User: The target is protein RnfH from Cereibacter sphaeroides.

Target sequence: MIVGVAYAKPTVQVWKHVDVPEGTSAREAIERSGLLAQFPEIDLAVNKVGIFGAICPLDRTLAEGDRVEIYRPIHPEAELLEKKR

Starting minibinder: HINLSLQLLSLEEEKEGNSRRQRFFLRALDGKGNLLARVEVFVNIYRDDNGEPYVFVFALAVGDDPEVAKEVAREVAFRFSLEVYRRLQ

Folding the sequences together gives this model.
């Protein structure tokens, strides 16, 4: 089945489609997407994850066409300094 | 540094518990008023039990020139991210 995995920060956004077995969890789809290697700042013990805007646990079983969204924690002072760069 | 004017066509929003989801549908125009792309922006905000905010801001753009559309999406996502961060301070 095909699922989407998306991550965005202010200057870059990525949306990948991943072919995964039925019964695949949100965690497994994220791991198969390669996004953890591409964005080392992602820590699944810290980042929240959602499906179509609804926060879910990492062990949530996915359905065909689901979009897994990796949320960022906000530290507004640090984020503003990053953008002023 | 693409110079854009944005026109809001519609907004879909939903609030459920500690989550707020917004989908903006926009037209992106150049300085002369020519249509560059139609844009959809997702702005999702979740606050945990401690009130700590988590965000997902993502823009999709479709236009006649795919490279221009990609640049529009990047610029729009950046502008919406800045506004979200300012509102969460």

All structures and effects on binding here are computed, not measured.

What does Y46V + R74Y do to the binder?

Advisor: Binder Tyr46 lies against target Lys48, Ile55 and Tyr71, while Arg74 grazes target Thr11. This mutant is predicted to bind worse, so the starting design remains the reference. Val46 trades Lys48 for target Gly53, and Tyr74 meets target Gln13. Valine may cover this patch less well than a ring, though either change could be responsible.

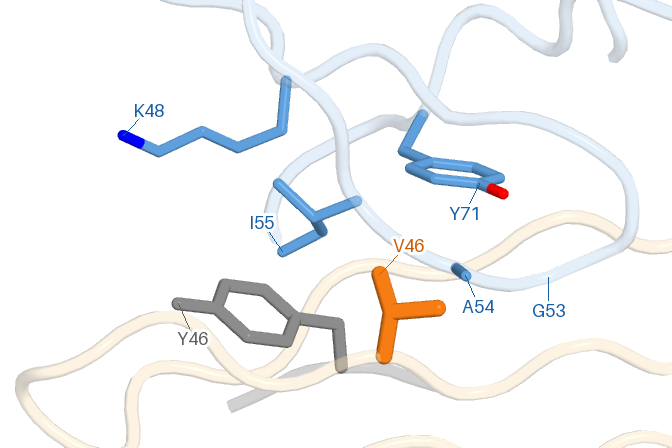
Y46V near target Lys48, Ile55 and Tyr71, with the old side chain gray, the new one orange and target residues blue. Dashes in these pictures mark polar contacts in a single prediction; the text follows the consensus of the predictions, so the two can differ.

User: What about Y85I?

Advisor: Tyr85, on the binder's helix, touches target Pro10, Ile74 and Glu79 and hydrogen-bonds to Arg72. The modelled interaction gets stronger, making this the reference. Ile85 keeps only the Glu79 contact, which suggests that the bulky ring fits poorly despite touching more.

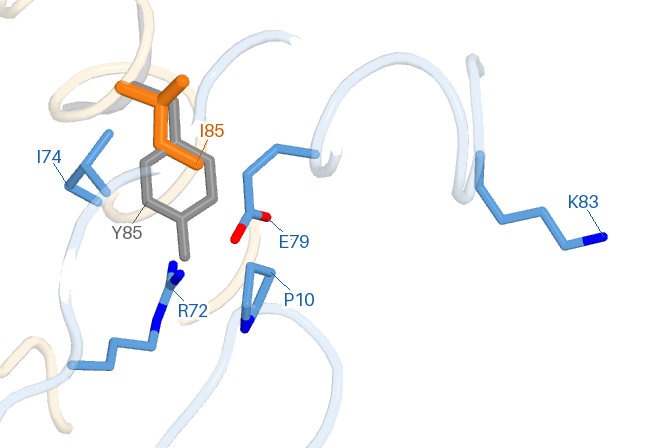
Y85I beside target Pro10, Arg72, Ile74 and Glu79.

User: And F78Y + I85D?

Advisor: Helix residue Phe78 contacts target Pro10, Thr11 and Arg85, and binder Ile85 touches target Glu79. The pair is predicted to strengthen binding and joins the reference. Tyr78 exchanges target Arg85 for Lys84. Asp85 forms a salt bridge with target Arg72, hydrogen-bonds to the His75 backbone and touches Ile74 and Leu80. Binder Gln89 also bonds to that backbone, while Pro53 loses its backbone bond to target Ile74. The new polar contacts plausibly help, but neither change is isolated here.

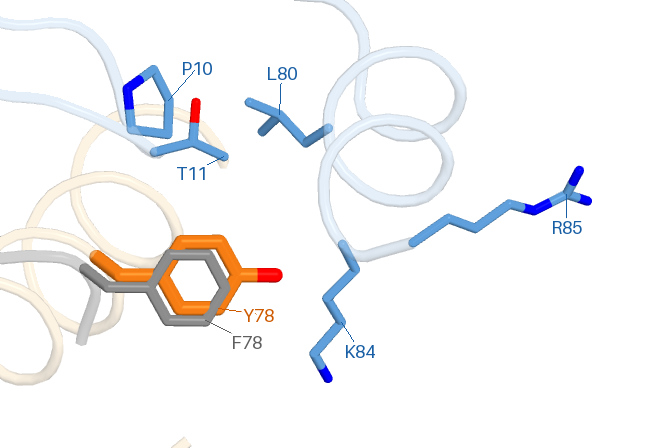
F78Y beside target Pro10, Thr11, Lys84 and Arg85.

User: How does L4M + Y54W fare?

Advisor: Loop residue Leu4 has no lasting target contact; Tyr54, on the binder's fourth strand, rests against target Lys48, Tyr71, Arg72 and Pro73. The mutant is predicted to bind better and becomes the reference. Trp54 keeps those partners and adds target Val46 and Asn47. Since Met4 stays off the interface, the broader indole ring is the likelier cause.

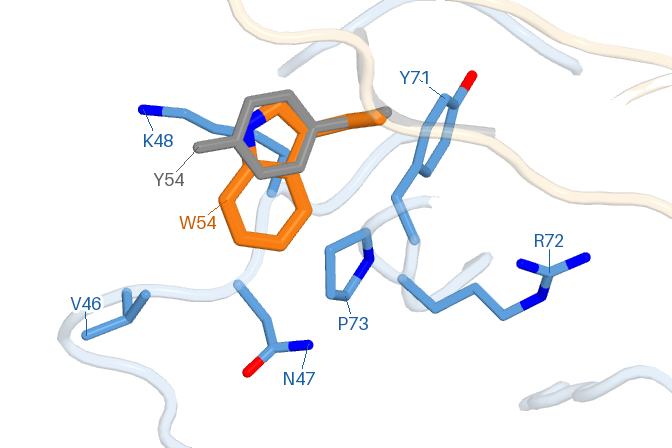
Y54W among target Val46, Asn47, Lys48 and Tyr71.

User: What happens with E75D?

Advisor: Helix residue Glu75 makes no consistent target contact. Predicted binding is about the same, and the reference stands. Asp75 keeps the charge and likewise finds no partner.

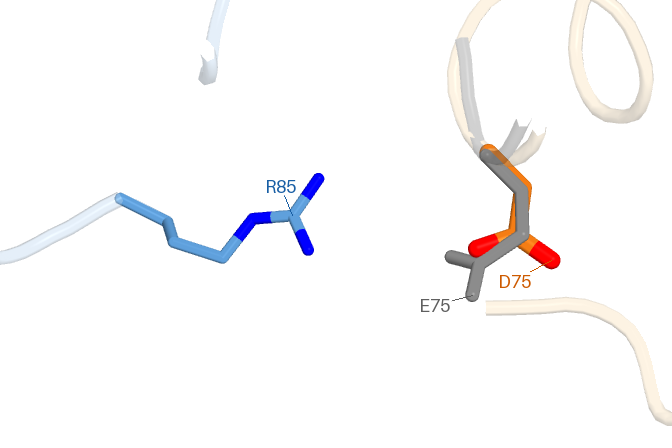
E75D with target Arg85.

User: And V55Q + A59F?

Advisor: On the fourth strand, Val55 pairs backbones with target Arg72 and touches Ile74, while Ala59's backbone bonds to target Gln13. The modelled interaction gets much weaker. Both bonds survive, but the binder shifts, losing contacts with target Arg67, Gly53 and Pro10. Losing a strand-favoring valine or adding bulk at 59 could disturb how the strand sits.

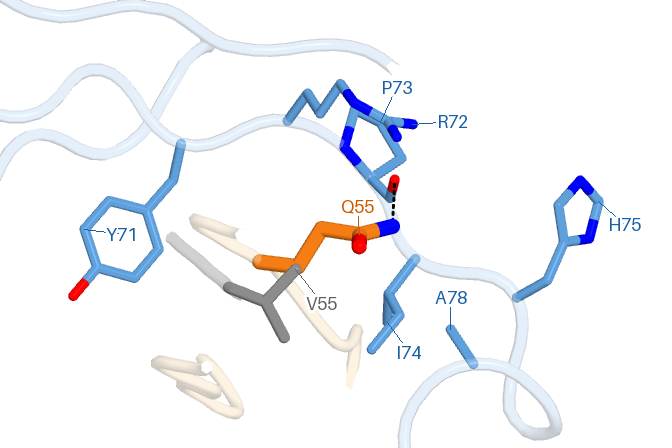
V55Q beside target Arg72 and Ile74.

User: What about F58W + S81I?

Advisor: Binder Phe58 lies against target Ala6, Ala8, Gln13, Val14 and Trp15; binder Ser81 touches target Pro10. The pair is predicted to weaken binding greatly. Trp58 keeps the same partners and Ile81 adds target Lys9, but contacts with target Arg67, Gly53 and Thr11 disappear elsewhere. Either larger side chain may wedge the surfaces apart.

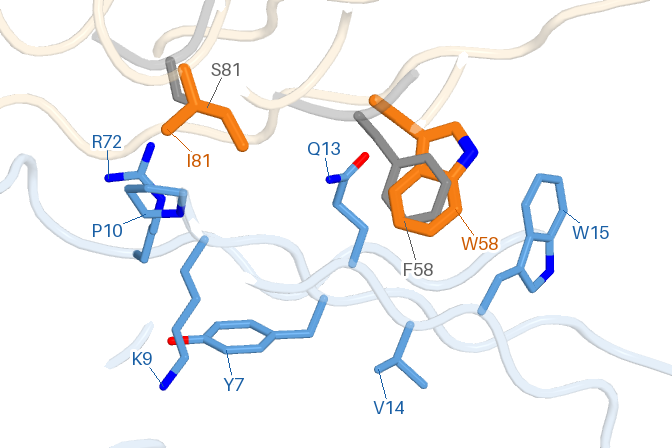
F58W + S81I near target Lys9, Pro10, Gln13 and Trp15.

User: How about A59Y + Q89R?

Advisor: Ala59's backbone bonds to target Gln13, and the binder's terminal Gln89 bonds to the backbone of target His75. This mutant is predicted to bind far worse. Tyr59 keeps its bond and leans on Gln13, while Arg89 bonds to target Pro76 and forms a salt bridge with Glu79. Contacts with target Arg67 and Ala6 are lost elsewhere. A ring at 59 is again suspect, though not tested alone.

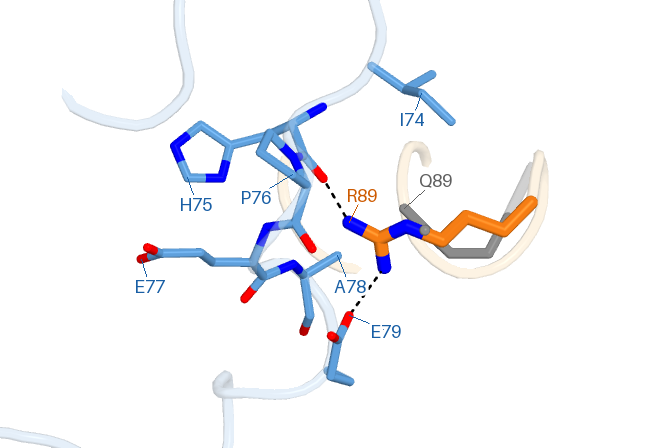
Q89R beside target His75, Pro76 and Glu79.

User: And E75Q + Y78F?

Advisor: Binder Glu75 is off the interface, and Tyr78 rests on target Pro10 and Thr11. The modelled interaction holds steady, leaving the reference unchanged. Gln75 gains no partner and Phe78 keeps both. The hydroxyl thus seems dispensable, pointing to Asp85 for the earlier gain.

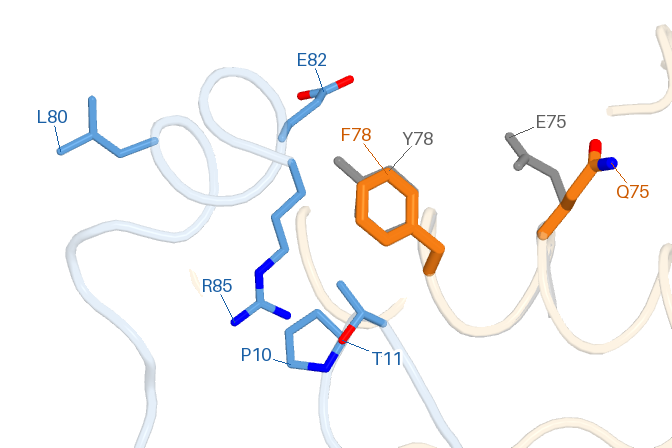
E75Q + Y78F with target Pro10, Thr11 and Arg85.

User: What does R21S do?

Advisor: Arg21, on the second strand, touches target Gly53 and hydrogen-bonds to its backbone. The mutant is predicted to bind about equally and is not kept. Ser21 also makes that bond, so the long, charged side chain appears unnecessary.

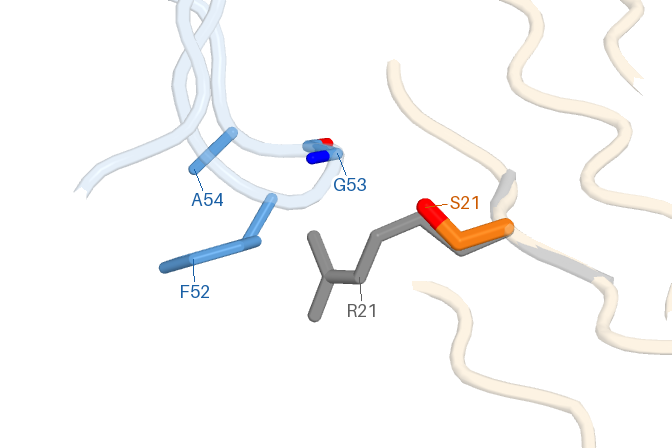
R21S beside target Phe52, Gly53 and Ala54.

User: What about D85Y?

Advisor: Binder Asp85 pairs with target Arg72, bonds to His75 and touches Ile74 and Leu80. The change is predicted to weaken binding. Tyr85 retains only Ile74, and binder Gln89 loses its His75 bond too. The ring apparently displaces polar contacts without compensating for them.

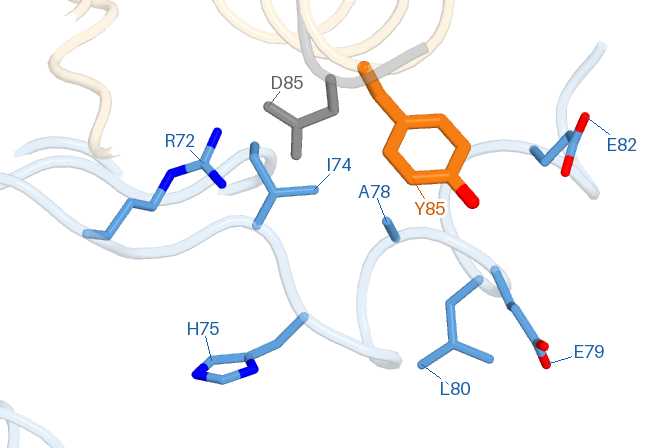
D85Y among target Arg72, Ile74, His75 and Leu80.

User: And F58L?

Advisor: Binder Phe58 covers target Ala6, Ala8 and Gln13 through Trp15. Predicted binding hardly moves, and the reference stays. Leu58 reaches only Gln13 and Trp15, suggesting that a smaller hydrophobic group suffices.

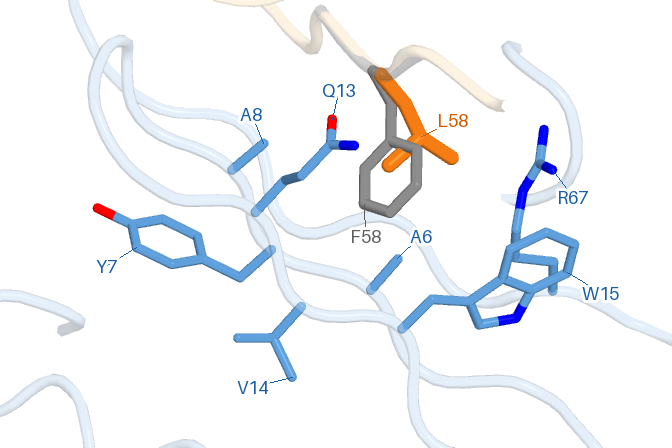
F58L near target Ala6, Ala8, Gln13 and Trp15.

User: How does D85T + R86L fare?

Advisor: Binder Asp85 engages target Arg72, Ile74, His75 and Leu80, whereas its neighbor Arg86 has no regular partner. The modelled interaction is about as strong, so neither change is kept. Thr85 touches target Pro76 and hydrogen-bonds to Glu79, and Leu86 meets target Leu80. The salt bridge seems replaceable, at least given these new contacts.

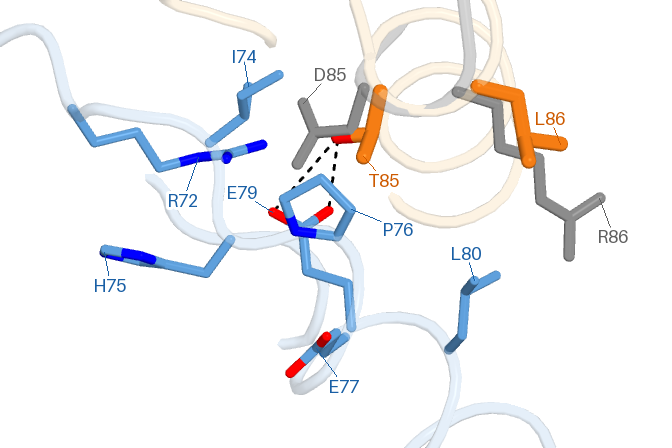
D85T + R86L near target Arg72, Pro76, Glu79 and Leu80.

User: What happens with L60R?

Advisor: Binder Leu60 leans on target Trp15. Predicted binding is similar, and leucine stays. Arg60 still touches that ring, perhaps through its hydrocarbon stem, and the like charge of nearby target Arg67 carries no evident cost.

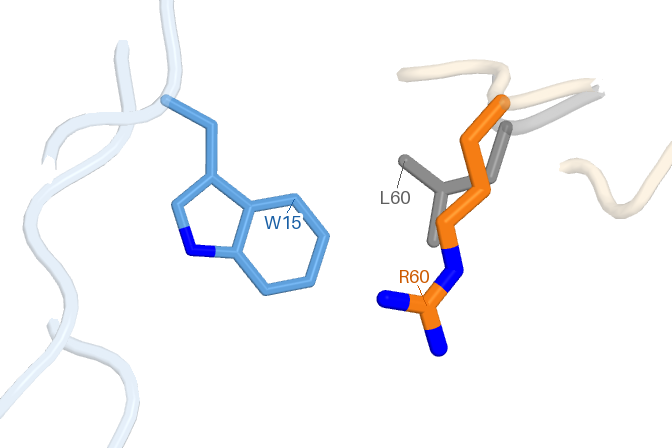
L60R beside target Trp15.

User: And R21L + P53M?

Advisor: Binder Arg21 bonds to target Gly53, and Pro53 touches target Ile74. The mutant is predicted to bind much like the reference, which stands. Leu21 keeps its contact without the bond, while Met53, having the amide hydrogen that proline lacks, pairs backbones with Ile74. These effects may cancel, or both may be small.

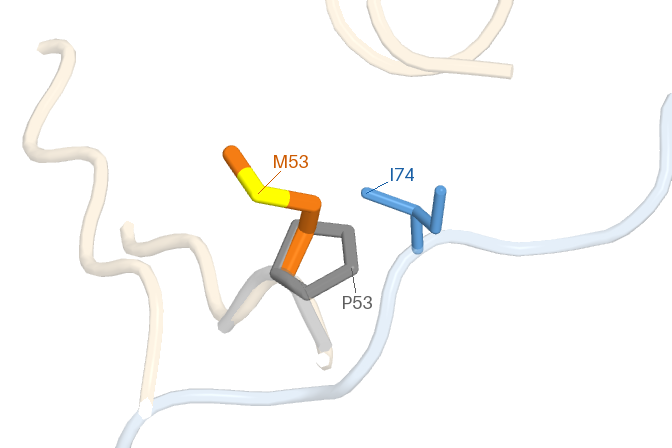
P53M beside target Ile74.

User: What about S81F + L82F?

Advisor: On the helix, Ser81 touches target Pro10 and Leu82 brushes target Leu80. The modelled interaction gets weaker. Phe81 adds target Lys9 and Arg72, and Phe82 meets target Ala78 and Glu82. However, binder Val55 and Tyr78 lose target Ile74 and Thr11, respectively, so the rings may crowd the interface.

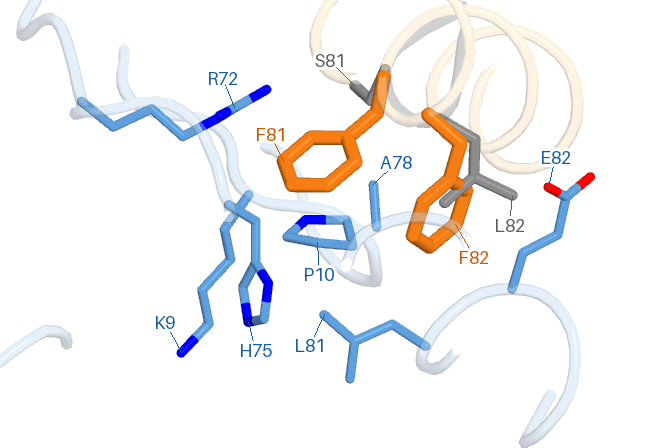
S81F + L82F near target Lys9, Pro10, Arg72 and Glu82.

User: How about F56W + Q89M?

Advisor: Binder Phe56 sits against target Ala6, Glu69 and Tyr71, while Gln89 bonds to target His75. Predicted binding is essentially level, and the reference holds. Trp56 adds target Arg67 and a bond to the Ala6 backbone; Met89 gives up its bond and touches target Ile74. Contacts lost by binder Phe42, Asn44 and Phe58 may offset any gain.

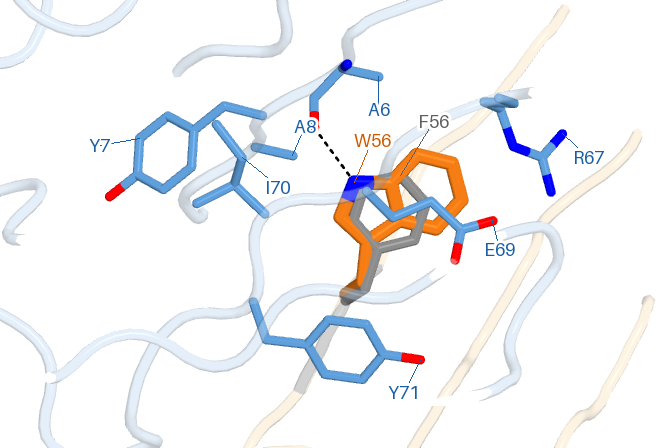
F56W among target Ala6, Arg67, Glu69 and Tyr71.

User: And E52K + E75Q?

Advisor: Neither binder glutamate contacts the target consistently. The modelled interaction stays about the same, so both remain. Lys52 only skims target Pro73 and Gln75 has no partner, suggesting that these charges matter little.

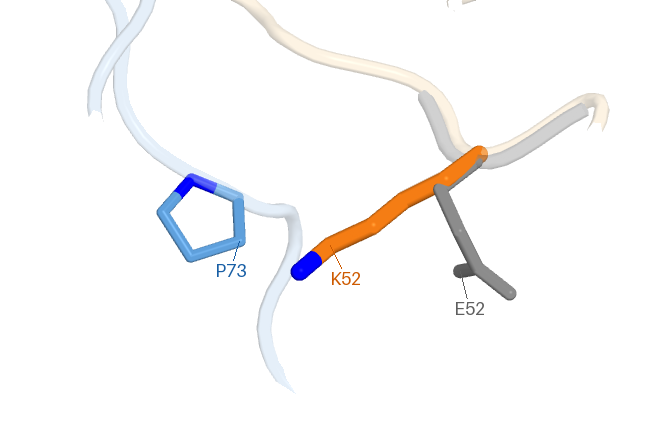
E52K beside target Pro73.

User: What does W54F + D85Y do?

Advisor: Binder Trp54 spans target Val46 through Lys48 and Tyr71 through Pro73, while Asp85 bonds to target Arg72 and His75. The mutant is predicted to bind far worse. Phe54 loses Val46 and Asn47, and Tyr85 touches target Ile74, Pro76 and Glu79 without those bonds. The drop exceeds that of D85Y alone, implying that tryptophan's reach matters.

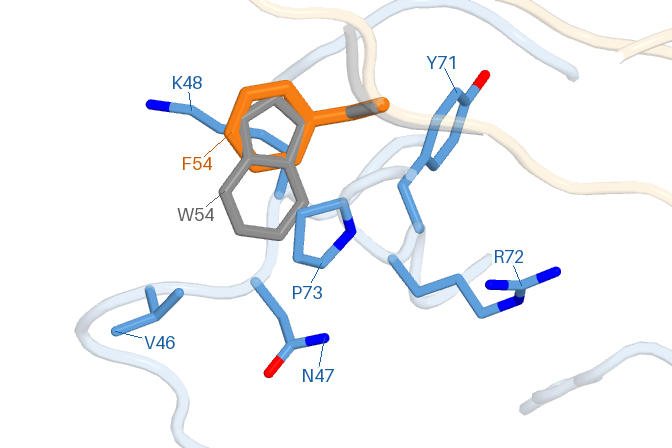
W54F among target Val46, Asn47, Lys48 and Tyr71.

User: Which design is best overall, and what does this target want?

Advisor: The best carries L4M + Y54W + F78Y + Y85D and is predicted to bind far better than the starting design.

Its sequence: HINMSLQLLSLEEEKEGNSRRQRFFLRALDGKGNLLARVEVFVNIYRDDNGEPWVFVFALAVGDDPEVAKEVAREVAYRFSLEVDRRLQ

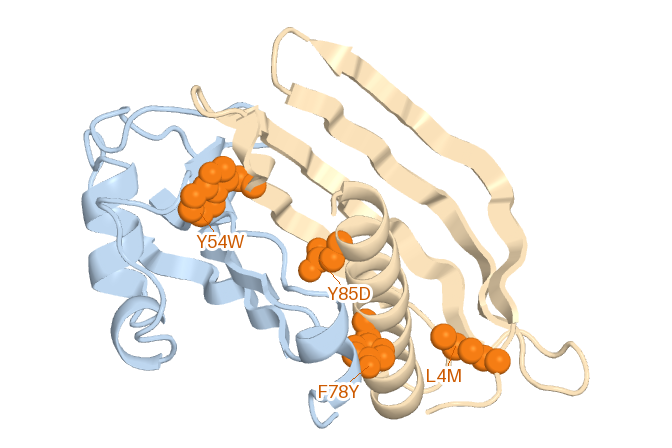
The final complex, with the target pale blue, the binder pale orange and side chains that differ from the start as orange spheres.

The predictions favor an interface built on the binder's fourth strand, with backbone bonds from Val55 and Ala59 to target Arg72 and Gln13. They prefer tryptophan at binder position 54, reaching target Val46 and Asn47, and accept phenylalanine or tryptophan at 56 and phenylalanine or leucine at 58. On the helix, either tyrosine or phenylalanine at 78 covers target Pro10 and Thr11. Position 85 suits a small polar residue: aspartate facing target Arg72, or threonine alongside binder Leu86. Binder positions 21, 52, 53, 60 and 75 tolerate the changes tried.

The predictions disfavor tyrosine at 85. Less certainly, since these changes come in pairs, they argue for keeping binder Tyr46 and Val55 and avoiding tryptophan at 58 or added bulk at 59, 81 and 82.